The target is the potassium transporter Trk from Alicyclobacillus; the sequence may cover just one domain.

Target sequence: MIGRRSPKTIGVIGAGRFGTGAAEELLNNGHDVLLIDKYAEFLEPYASRCSTAIGDAESIEFLAEAGIKDVDAVINAIGDDETASNHVVINCKDFGLYVMAKAKDATHGKILERLGADHVVYPERDSGIRLARLLTRSAILDMVELYEGVFMMEISAGGELIGRTLDQLDLPRRFGAQVLLIIRGDKTIFSVSATDKVCEGDRIAVQGPAEALQKIARRVELENVRS

Starting nanobody: EVQLVESGGGQVETGGSLRLSCQASGSLSSIDQMAWFRQRPGKEREFVATILISGGVTTYGSSVKGRFTISRDNAKSTVYLQMNSLKPEDTAVYYCYALRGGRYSWGQGTQVTVSS

The predicted pose of the binder on its target:
């Protein structure tokens, strides 16, 4: 992780598998965590590593006194109790905090968005998609929405991309997509130019609308599946 | 490390009341949070109530909200659980819990039995 700024304090509400996975990653990267759950057994492994509080996160008074009001951002990791999850979003947005939320399903995710969640994730669905890509040798290594309708895709170079310069590929005109960087071995080309060539073994980051990125991936993937 | 001594358990009829006490070693002001948990027969330990010591804010588990009240007496270094409108489902071993400075402590538990 290059360019890291000062440590953040992140509230993680819900210490199930998703919440503790997020907390572990934050702690491993030097951030502070405030971890909240109703079940002491999920918090006890973390009591000496970060701040913890036991309680019902539906209570705005509890969240404030536990310290959630003062964190830099919140991960709402409550998945099973939709009512509690919804209240956590409302309460944290009332504090003016940035809130990322785990959704139980598509309907719950829509509710969380309308309540003000800044970003909603679907861990089970997203993991299933990732596993399918691994099993079918998908060229897509990662895909994330950067902003409304704008995605970034990390893809293994392949198919018609190999051996061509960025100006020969002309992805902006052909697809409405832009190569942002090329990863080649242990180095990264951050300031790509029209004369940079895509080579076998490269990984590239491409920005664009989802449809454009899918079209690019399919052209690469047809070659990979056949080989 | 906080030492916790529970008392007040016993047998009571459905609809009755009982008050549990948990006396903590040292001053409550050194404790970040105290809580009550219970373990019903054949079930996992579940959250009942908590109090954040500095501000006195309380929260409750959904099954006991409106019936149980957690409170404290700083002079006695004691936290209470007032249990009203008791039901057979409230039969459990009740445990006191404390968190201080990144360390947690459990009491030995006190049995509450609600007869039908």
């Amino acid at each position: 992780m290059i360019g890291r700024r000062s440590p953040k304090t992140i509230g993680v509400i819900g210490a199930g598998r998703f919440g503790t996975g997020a907390a572990e990653e934050l702690l491993n990267n030097g951030h502070d965590v405030l971890l909240i759950d109703k079940y002491a057994e999920f918090l006890e492994p973390y009591a000496s590593r970060c701040s913890t509080a036991i309680g019902d996160a539906e209570s705005i008074e509890f969240l404030a006194e536990a310290g959630i009001k003062d964190v830099d951002a919140v991960i709402n990791a409550i998945g099973d109790d939709e009512t509690a999850s919804n209240h956590v979003v409302i309460n944290c947005k009332d504090f003016g905090l940035y809130v990322m939320a785990k959704a139980k399903d598509a309907t719950h995710g829509k509710i969380l968005e309308r309540l003000g969640a800044d970003h909603v994730v679907y861990p089970e669905r997203d993991s299933g998609i990732r596993l399918a890509r691994l099993l079918t040798r998908s060229a897509i290594l990662d895909m994330v929405e950067l902003y409304e309708g704008v995605f970034m895709m990390e893809i293994s170079a392949g198919g018609e991309l190999i051996g061509r310069t960025l100006d020969q590929l002309d992805l902006p005109r052909r697809f409405g997509a832009q190569v942002l960087l090329i990863i080649r071995g242990d180095k990264t080309i951050f300031s790509v130019s029209a004369t940079d060539k895509v080579c076998e073994g490269d990984r590239i980051a491409v920005q664009g609308p989802a449809e454009a990125l899918q079209k690019i991936a399919r052209r690469v993937e047809l070659e990979n599946v056949r080989s | 490390e906080v030492q916790l001594v529970e008392s007040g358990g016993g047998q009571v009829e459905t609809g009755g009341s009982l008050r549990l006490s948990c006396q903590a070693s040292g001053s409550l002001s050194s404790i970040d949070q105290m809580a009550w948990f219970r373990q019903r027969p054949g079930k996992e330990r579940e959250f009942v109530a908590t109090i954040l010591i500095s501000g006195g804010v309380t929260t409750y588990g959904s099954s006991v909200k409106g019936r149980f009240t957690i409170s404290r007496d700083n002079a006695k270094s004691t936290v209470y659980l007032q249990m009203n409108s008791l039901k057979p489902e409230d039969t459990a071993v009740y445990y006191c819990y404390a968190l201080r400075g990144g360390r947690y402590s459990w009491g030995q538990g006190t049995q509450v039995t609600v007869s039908s």

All structures and binding effects described here are computed predictions, and none has been measured.

## Round 1: L99I

Here is the call for L99I, in the binder's CDR3: predicted binding is up. Leu99 only grazes target Ala47 and Thr52, whereas Ile99 settles against target Ile54, a strand residue that binder Phe37 and Tyr97 also contact. Moving the side-chain branch closer to the backbone probably fills out this hydrophobic cluster. The gain comes even though binder Trp106 stops packing against target Glu44. The L99I variant becomes the reference, the best design so far, on which the next mutation is made.

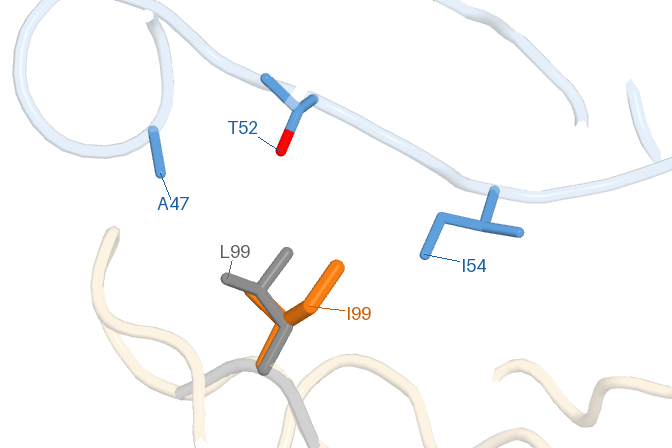
L99I beside target Ala47, Thr52 and Ile54, with the old side chain in gray, the new one in orange and the target's residues in blue. Here and below, any dashes link polar atoms that lie close in one sampled model; some don't hold up in repeat predictions, and the text doesn't count them.

## Round 2: Y104A

The Y104A variant is predicted to bind the target far less avidly than the reference. Tyr104, in CDR3, lies against Glu44 on a target helix. With alanine there, no reliable bound arrangement emerges, so there are no new contacts to inspect. The likely cost is the loss of the ring, which covers target surface that a methyl group cannot reach. Tyr104 stays.

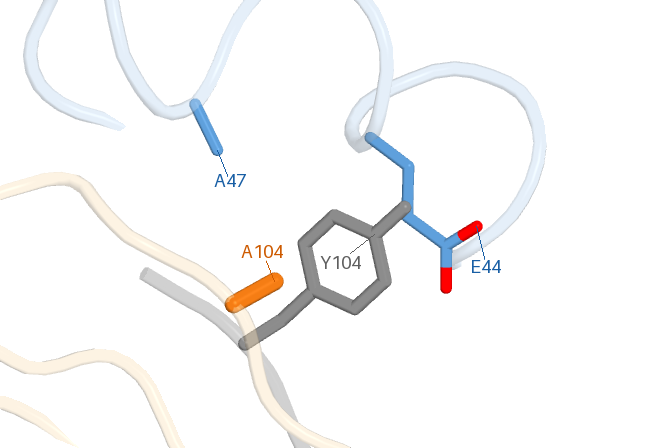
Y104A, shown with target Glu44 and Ala47.

## Round 3: G55N

According to the prediction, the G55N variant binds the target much worse than the reference. Binder Gly55 sits in CDR2 and hydrogen-bonds through its backbone to Glu65, on another target helix. The Asn55 variant cannot be placed on the target with confidence. Glycine allows backbone angles and close approaches that other residues find difficult, so adding a side chain may distort the loop around that glutamate. The mutation is dropped.

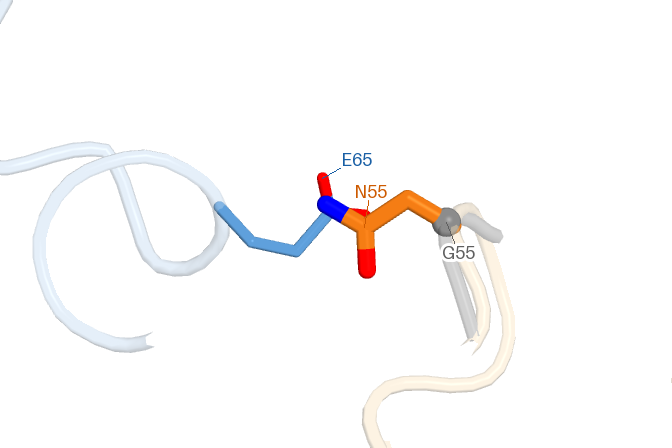
G55N near target Glu65, with the variant laid onto the earlier design's pose.

## Round 4: V57T

For V57T, the computed call is that binding goes up. Val57, in CDR2, rests against target Glu61, Phe62 and Glu65. Thr57 keeps that packing and also hydrogen-bonds to Glu65 through both its side chain and its backbone. The backbone of neighbouring binder Gly56 regains a bond to Glu65 that it had in the starting design.

Threonine has nearly the shape of valine, with a hydroxyl replacing one methyl. It seems to offer the target's carboxylate a donor without disturbing the fit. V57T joins L99I in the reference.

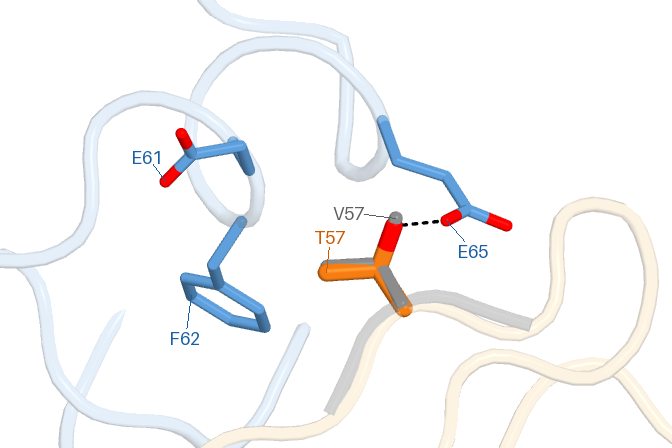
V57T beside target Glu61, Phe62 and Glu65.

## Round 5: S54F

The S54F variant is expected to bind less avidly than the reference. Binder Ser54, also in CDR2, hydrogen-bonds to target Glu65, while Phe54 merely brushes it. A phenyl ring cannot replace the hydroxyl as a donor, and here it apparently finds too little packing to make up for the lost bond. The reference keeps Ser54.

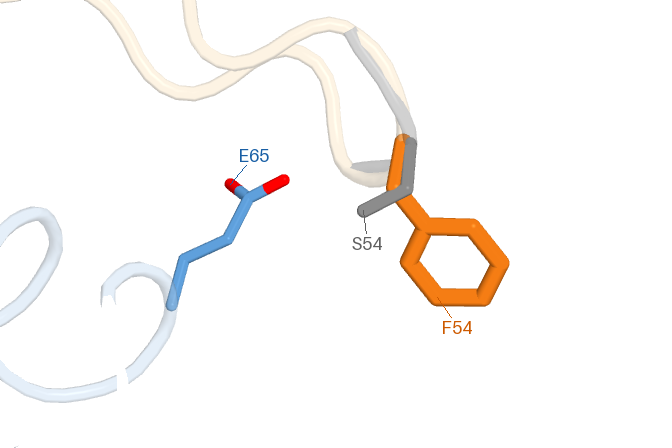
S54F next to target Glu65.

## Round 6: L52N+Y97L

The prediction has the L52N+Y97L variant binding far worse than the reference. In CDR2, Leu52 covers a patch formed by target Phe62, Glu65 and Ala66; Asn52 trades that packing for a hydrogen bond to Glu65. In CDR3, Tyr97 presses against target Ala40, Glu44 and Ile54, while the shorter Leu97 hardly reaches Ala40 and Ile54.

The changes spread. Binder Ser54, Gly55 and Gly56 lose their hydrogen bonds to target Glu65, and binder Tyr104 picks up packing against target Ala40 and Ile54, along with a hydrogen bond to target Thr52. This suggests an interface that shifts when it loses packing in both loops, though the damage cannot be assigned to either mutation alone. Neither is kept.

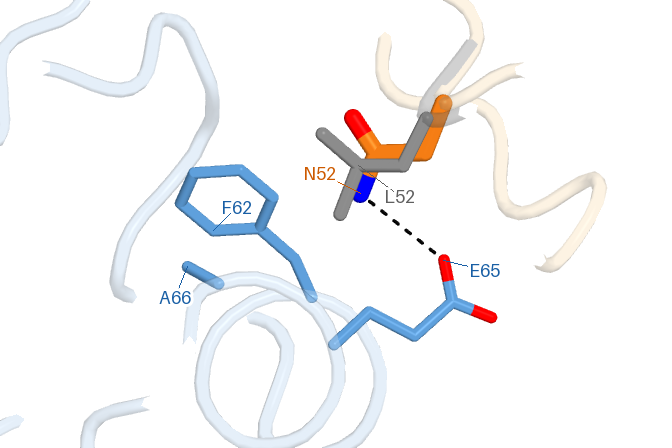
L52N, shown with target Phe62, Glu65 and Ala66.

## Round 7: G55E

The call for G55E is that predicted binding is sharply down. Where binder Gly55 offers a backbone hydrogen bond to target Glu65, the Glu55 variant yields no trustworthy complex. Repulsion between the glutamates may contribute, but neutral asparagine is also very costly here. The simpler inference is that this spot in the loop needs glycine's flexibility or small size. The reference is unchanged.

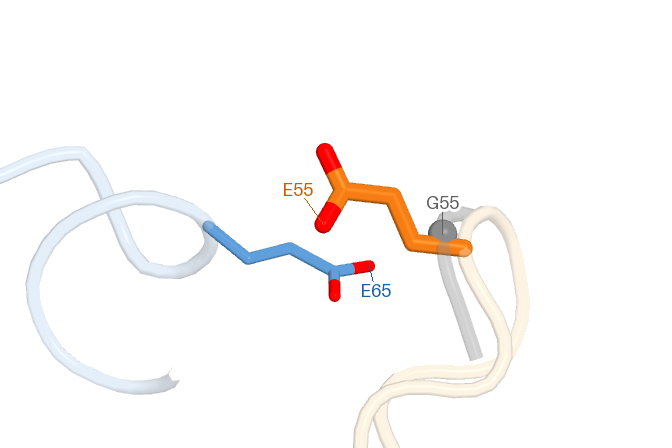
G55E near target Glu65, with the variant superimposed on the earlier design's pose.

## Round 8: L52F+Y104H

The L52F+Y104H variant is predicted to bind more avidly than the reference. Binder Phe52 covers the same target residues as leucine did, Phe62, Glu65 and Ala66, now with a broader aromatic surface. Binder His104 retains tyrosine's contact with target Glu44, extends it to Leu43 and Ala47 on the same helix, and hydrogen-bonds to target Thr52 on the strand.

Some contacts go: binder Gln33 no longer packs against target Ala53, binder Phe47 leaves target Ile54, and binder Ser54 loses its hydrogen bond to target Glu65. Fuller coverage at binder position 52 or a better-seated ring at 104 could outweigh these losses, but the pair does not reveal how much each contributes. Both mutations enter the reference.

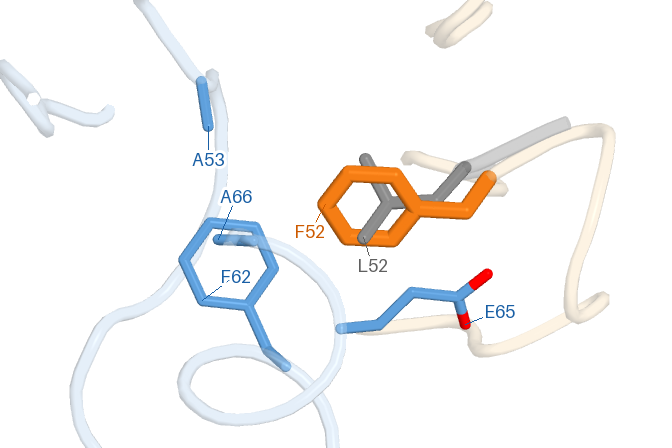
L52F among target Ala53, Phe62, Glu65 and Ala66.

## Round 9: T57V

According to the prediction, the T57V reversion binds worse than the reference. Binder Val57 still lies against target Glu61 and Glu65, but threonine's side-chain and backbone hydrogen bonds to Glu65 disappear. This agrees with round 4 and supports the idea that the hydroxyl gives threonine its advantage, since the packing partners are the same either way. Thr57 is retained.

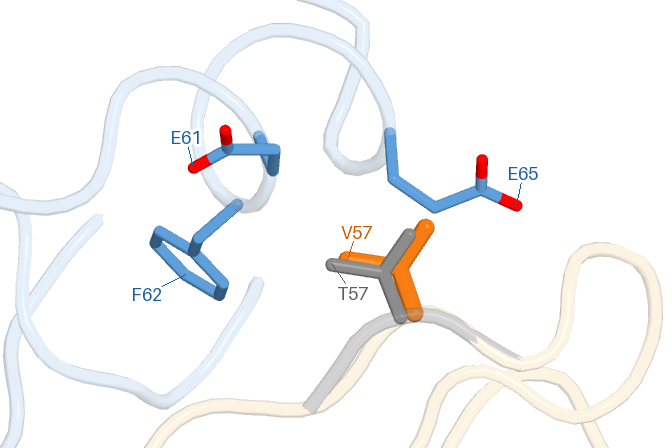
T57V beside target Glu61, Phe62 and Glu65.

## Round 10: F52T

Here is the call for F52T: computed binding is far down. Binder Phe52 spans target Phe62, Glu65 and Ala66, and with threonine in its place the binder has no dependable position on the target. A short, partly polar side chain probably leaves this largely nonpolar patch uncovered. That reading also fits the loss of packing with Asn52 in round 6. The mutation is set aside.

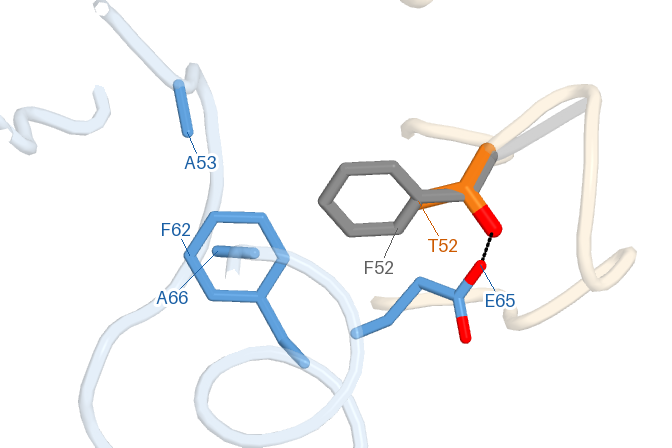
F52T, shown with target Ala53, Phe62, Glu65 and Ala66.

## Round 11: F52W

The F52W variant is expected to bind much less avidly than the reference. Tryptophan is aromatic, like the phenylalanine that fits against target Phe62, Glu65 and Ala66, yet the modelled complex is too uncertain to read contacts from. Its fused rings may be too bulky or differently shaped from the space available. Taken with the other variants at binder position 52, this points to a hydrophobic site with a size limit. Phe52 stays.

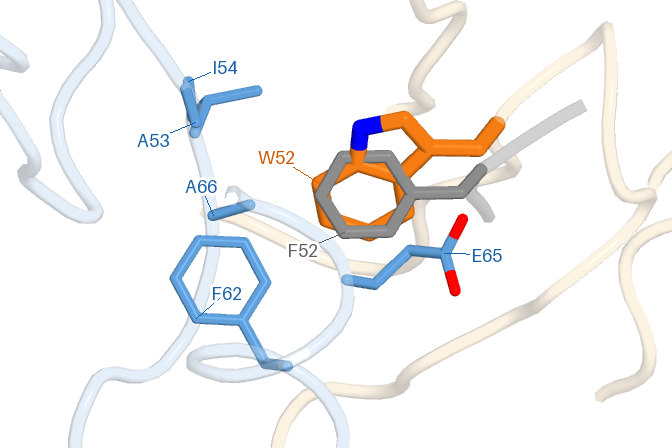
F52W among target Ala53, Ile54, Phe62, Glu65 and Ala66.

## Round 12: R100E+R103T

By the prediction, the R100E+R103T variant binds better than the reference. Neither CDR3 position makes a lasting contact with the target, before or after, so the contacts do not explain the gain. The pair makes the loop less positive and might alter its preferred shape, but any link to the outcome is conjecture, and neither mutation can be credited separately. Both are carried forward.

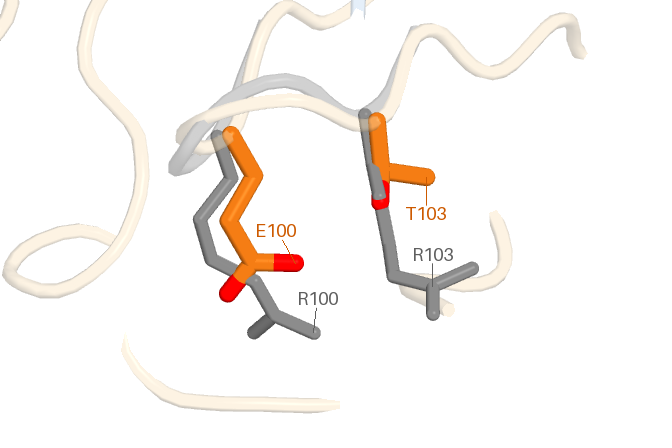
R100E+R103T, with no target residue near enough to be drawn.

## Round 13: S54M

For S54M, the call is that predicted binding is flat. Binder Ser54 now only skims target Glu65, and Met54 does the same. In round 5, replacing this serine cost a hydrogen bond, but that bond has been absent since round 8, which may be why a larger side chain now makes little difference. The cost of changing a position can depend on the design around it. The reference keeps Ser54.

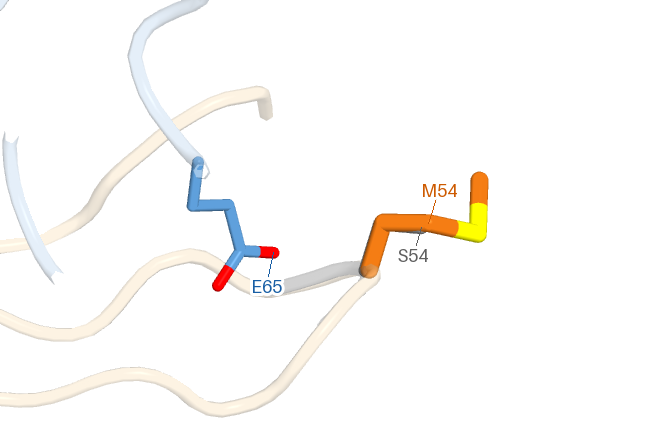
S54M next to target Glu65.

## Round 14: T57D

The T57D variant is predicted to bind far less avidly than the reference. Binder Thr57 sits against target Glu61 and Glu65 and hydrogen-bonds to the latter; with Asp57, no convincing binding mode is found. Aspartate removes the hydroxyl donor and would bring a negative charge up to both glutamates. Repulsion is a plausible reason why it fares worse than valine, which also lacks the hydroxyl but is neutral. The mutation is discarded.

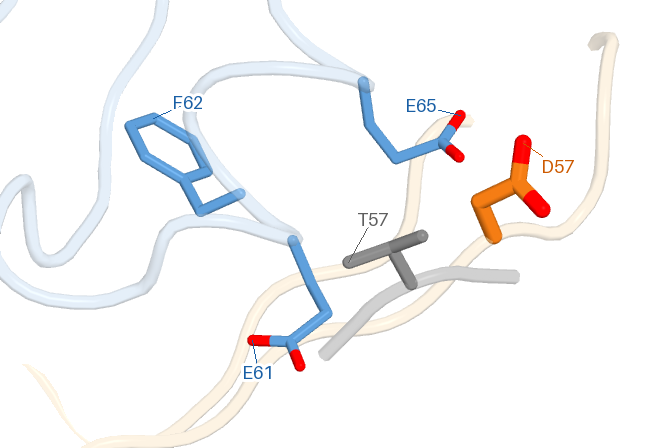
T57D beside target Glu61, Phe62 and Glu65.

## Round 15: G102N

According to the prediction, the G102N variant binds about as well as the reference. Gly102, in CDR3, makes only glancing contact with target Ala47 and Ser48, while Asn102 rests against Ser48. The added contact brings no clear benefit, perhaps because it buries little surface at the rim of the site. Gly102 stays.

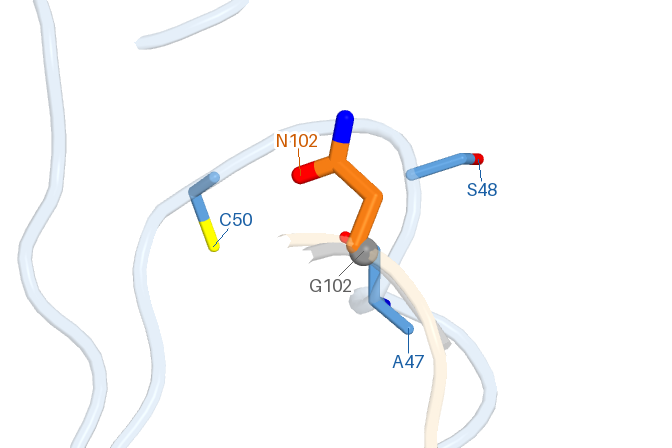
G102N near target Ala47, Ser48 and Cys50.

## The resulting design

The best design overall is the reference set in round 12, carrying L52F+V57T+L99I+R100E+R103T+Y104H. It is predicted to bind far better than the starting nanobody, and its interface is modelled with confidence.

Final sequence: EVQLVESGGGQVETGGSLRLSCQASGSLSSIDQMAWFRQRPGKEREFVATIFISGGTTTYGSSVKGRFTISRDNAKSTVYLQMNSLKPEDTAVYYCYAIEGGTHSWGQGTQVTVSS

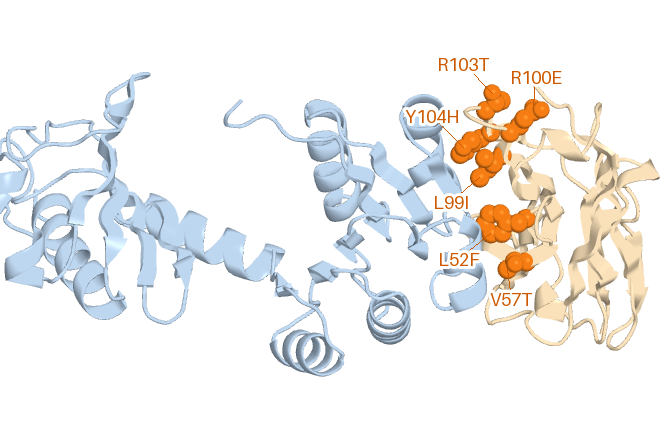
The whole final complex, with the target in pale blue, the binder in pale orange and the side chains that differ from the start as orange spheres.

## What this target wants from a binder

Around target Glu61, Phe62, Glu65 and Ala66, the predictions favor a CDR2 that combines fitted hydrophobic packing with neutral hydrogen-bond donors. Binder position 52 suits leucine or phenylalanine, the latter in the best design. Position 55 favors glycine, whose backbone bonds to target Glu65, and position 57 favors threonine, which engages it through both backbone and hydroxyl. Binder Thr59, never varied, adds packing against target Phe62 and a bond to the backbone of target Asp56.

Around target Ile54 and the helix bearing Ala40 to Ala47, the predictions favor nonpolar and ring-shaped side chains. Isoleucine at binder position 99 reaches Ile54 better than leucine, joining binder Gln33, Phe37, Thr50 and Tyr97 there. Position 104 appears to need a ring, and histidine both lies along the helix and bonds to target Thr52. Framework Phe47 and Trp106 complete the binder's contact surface, though neither is tested. Away from the interface, the binder's Glu100 and Thr103 are favored as a pair over the arginines, while methionine at 54 and asparagine at 102 offer no clear gain.

On the binder, the predictions argue against a side chain at 55, a negative charge at 57, a small polar residue or tryptophan at 52, and trimming 104 to alanine. They also disfavor giving up a hydrogen bond to target Glu65 for a nonpolar group that gains no packing in return.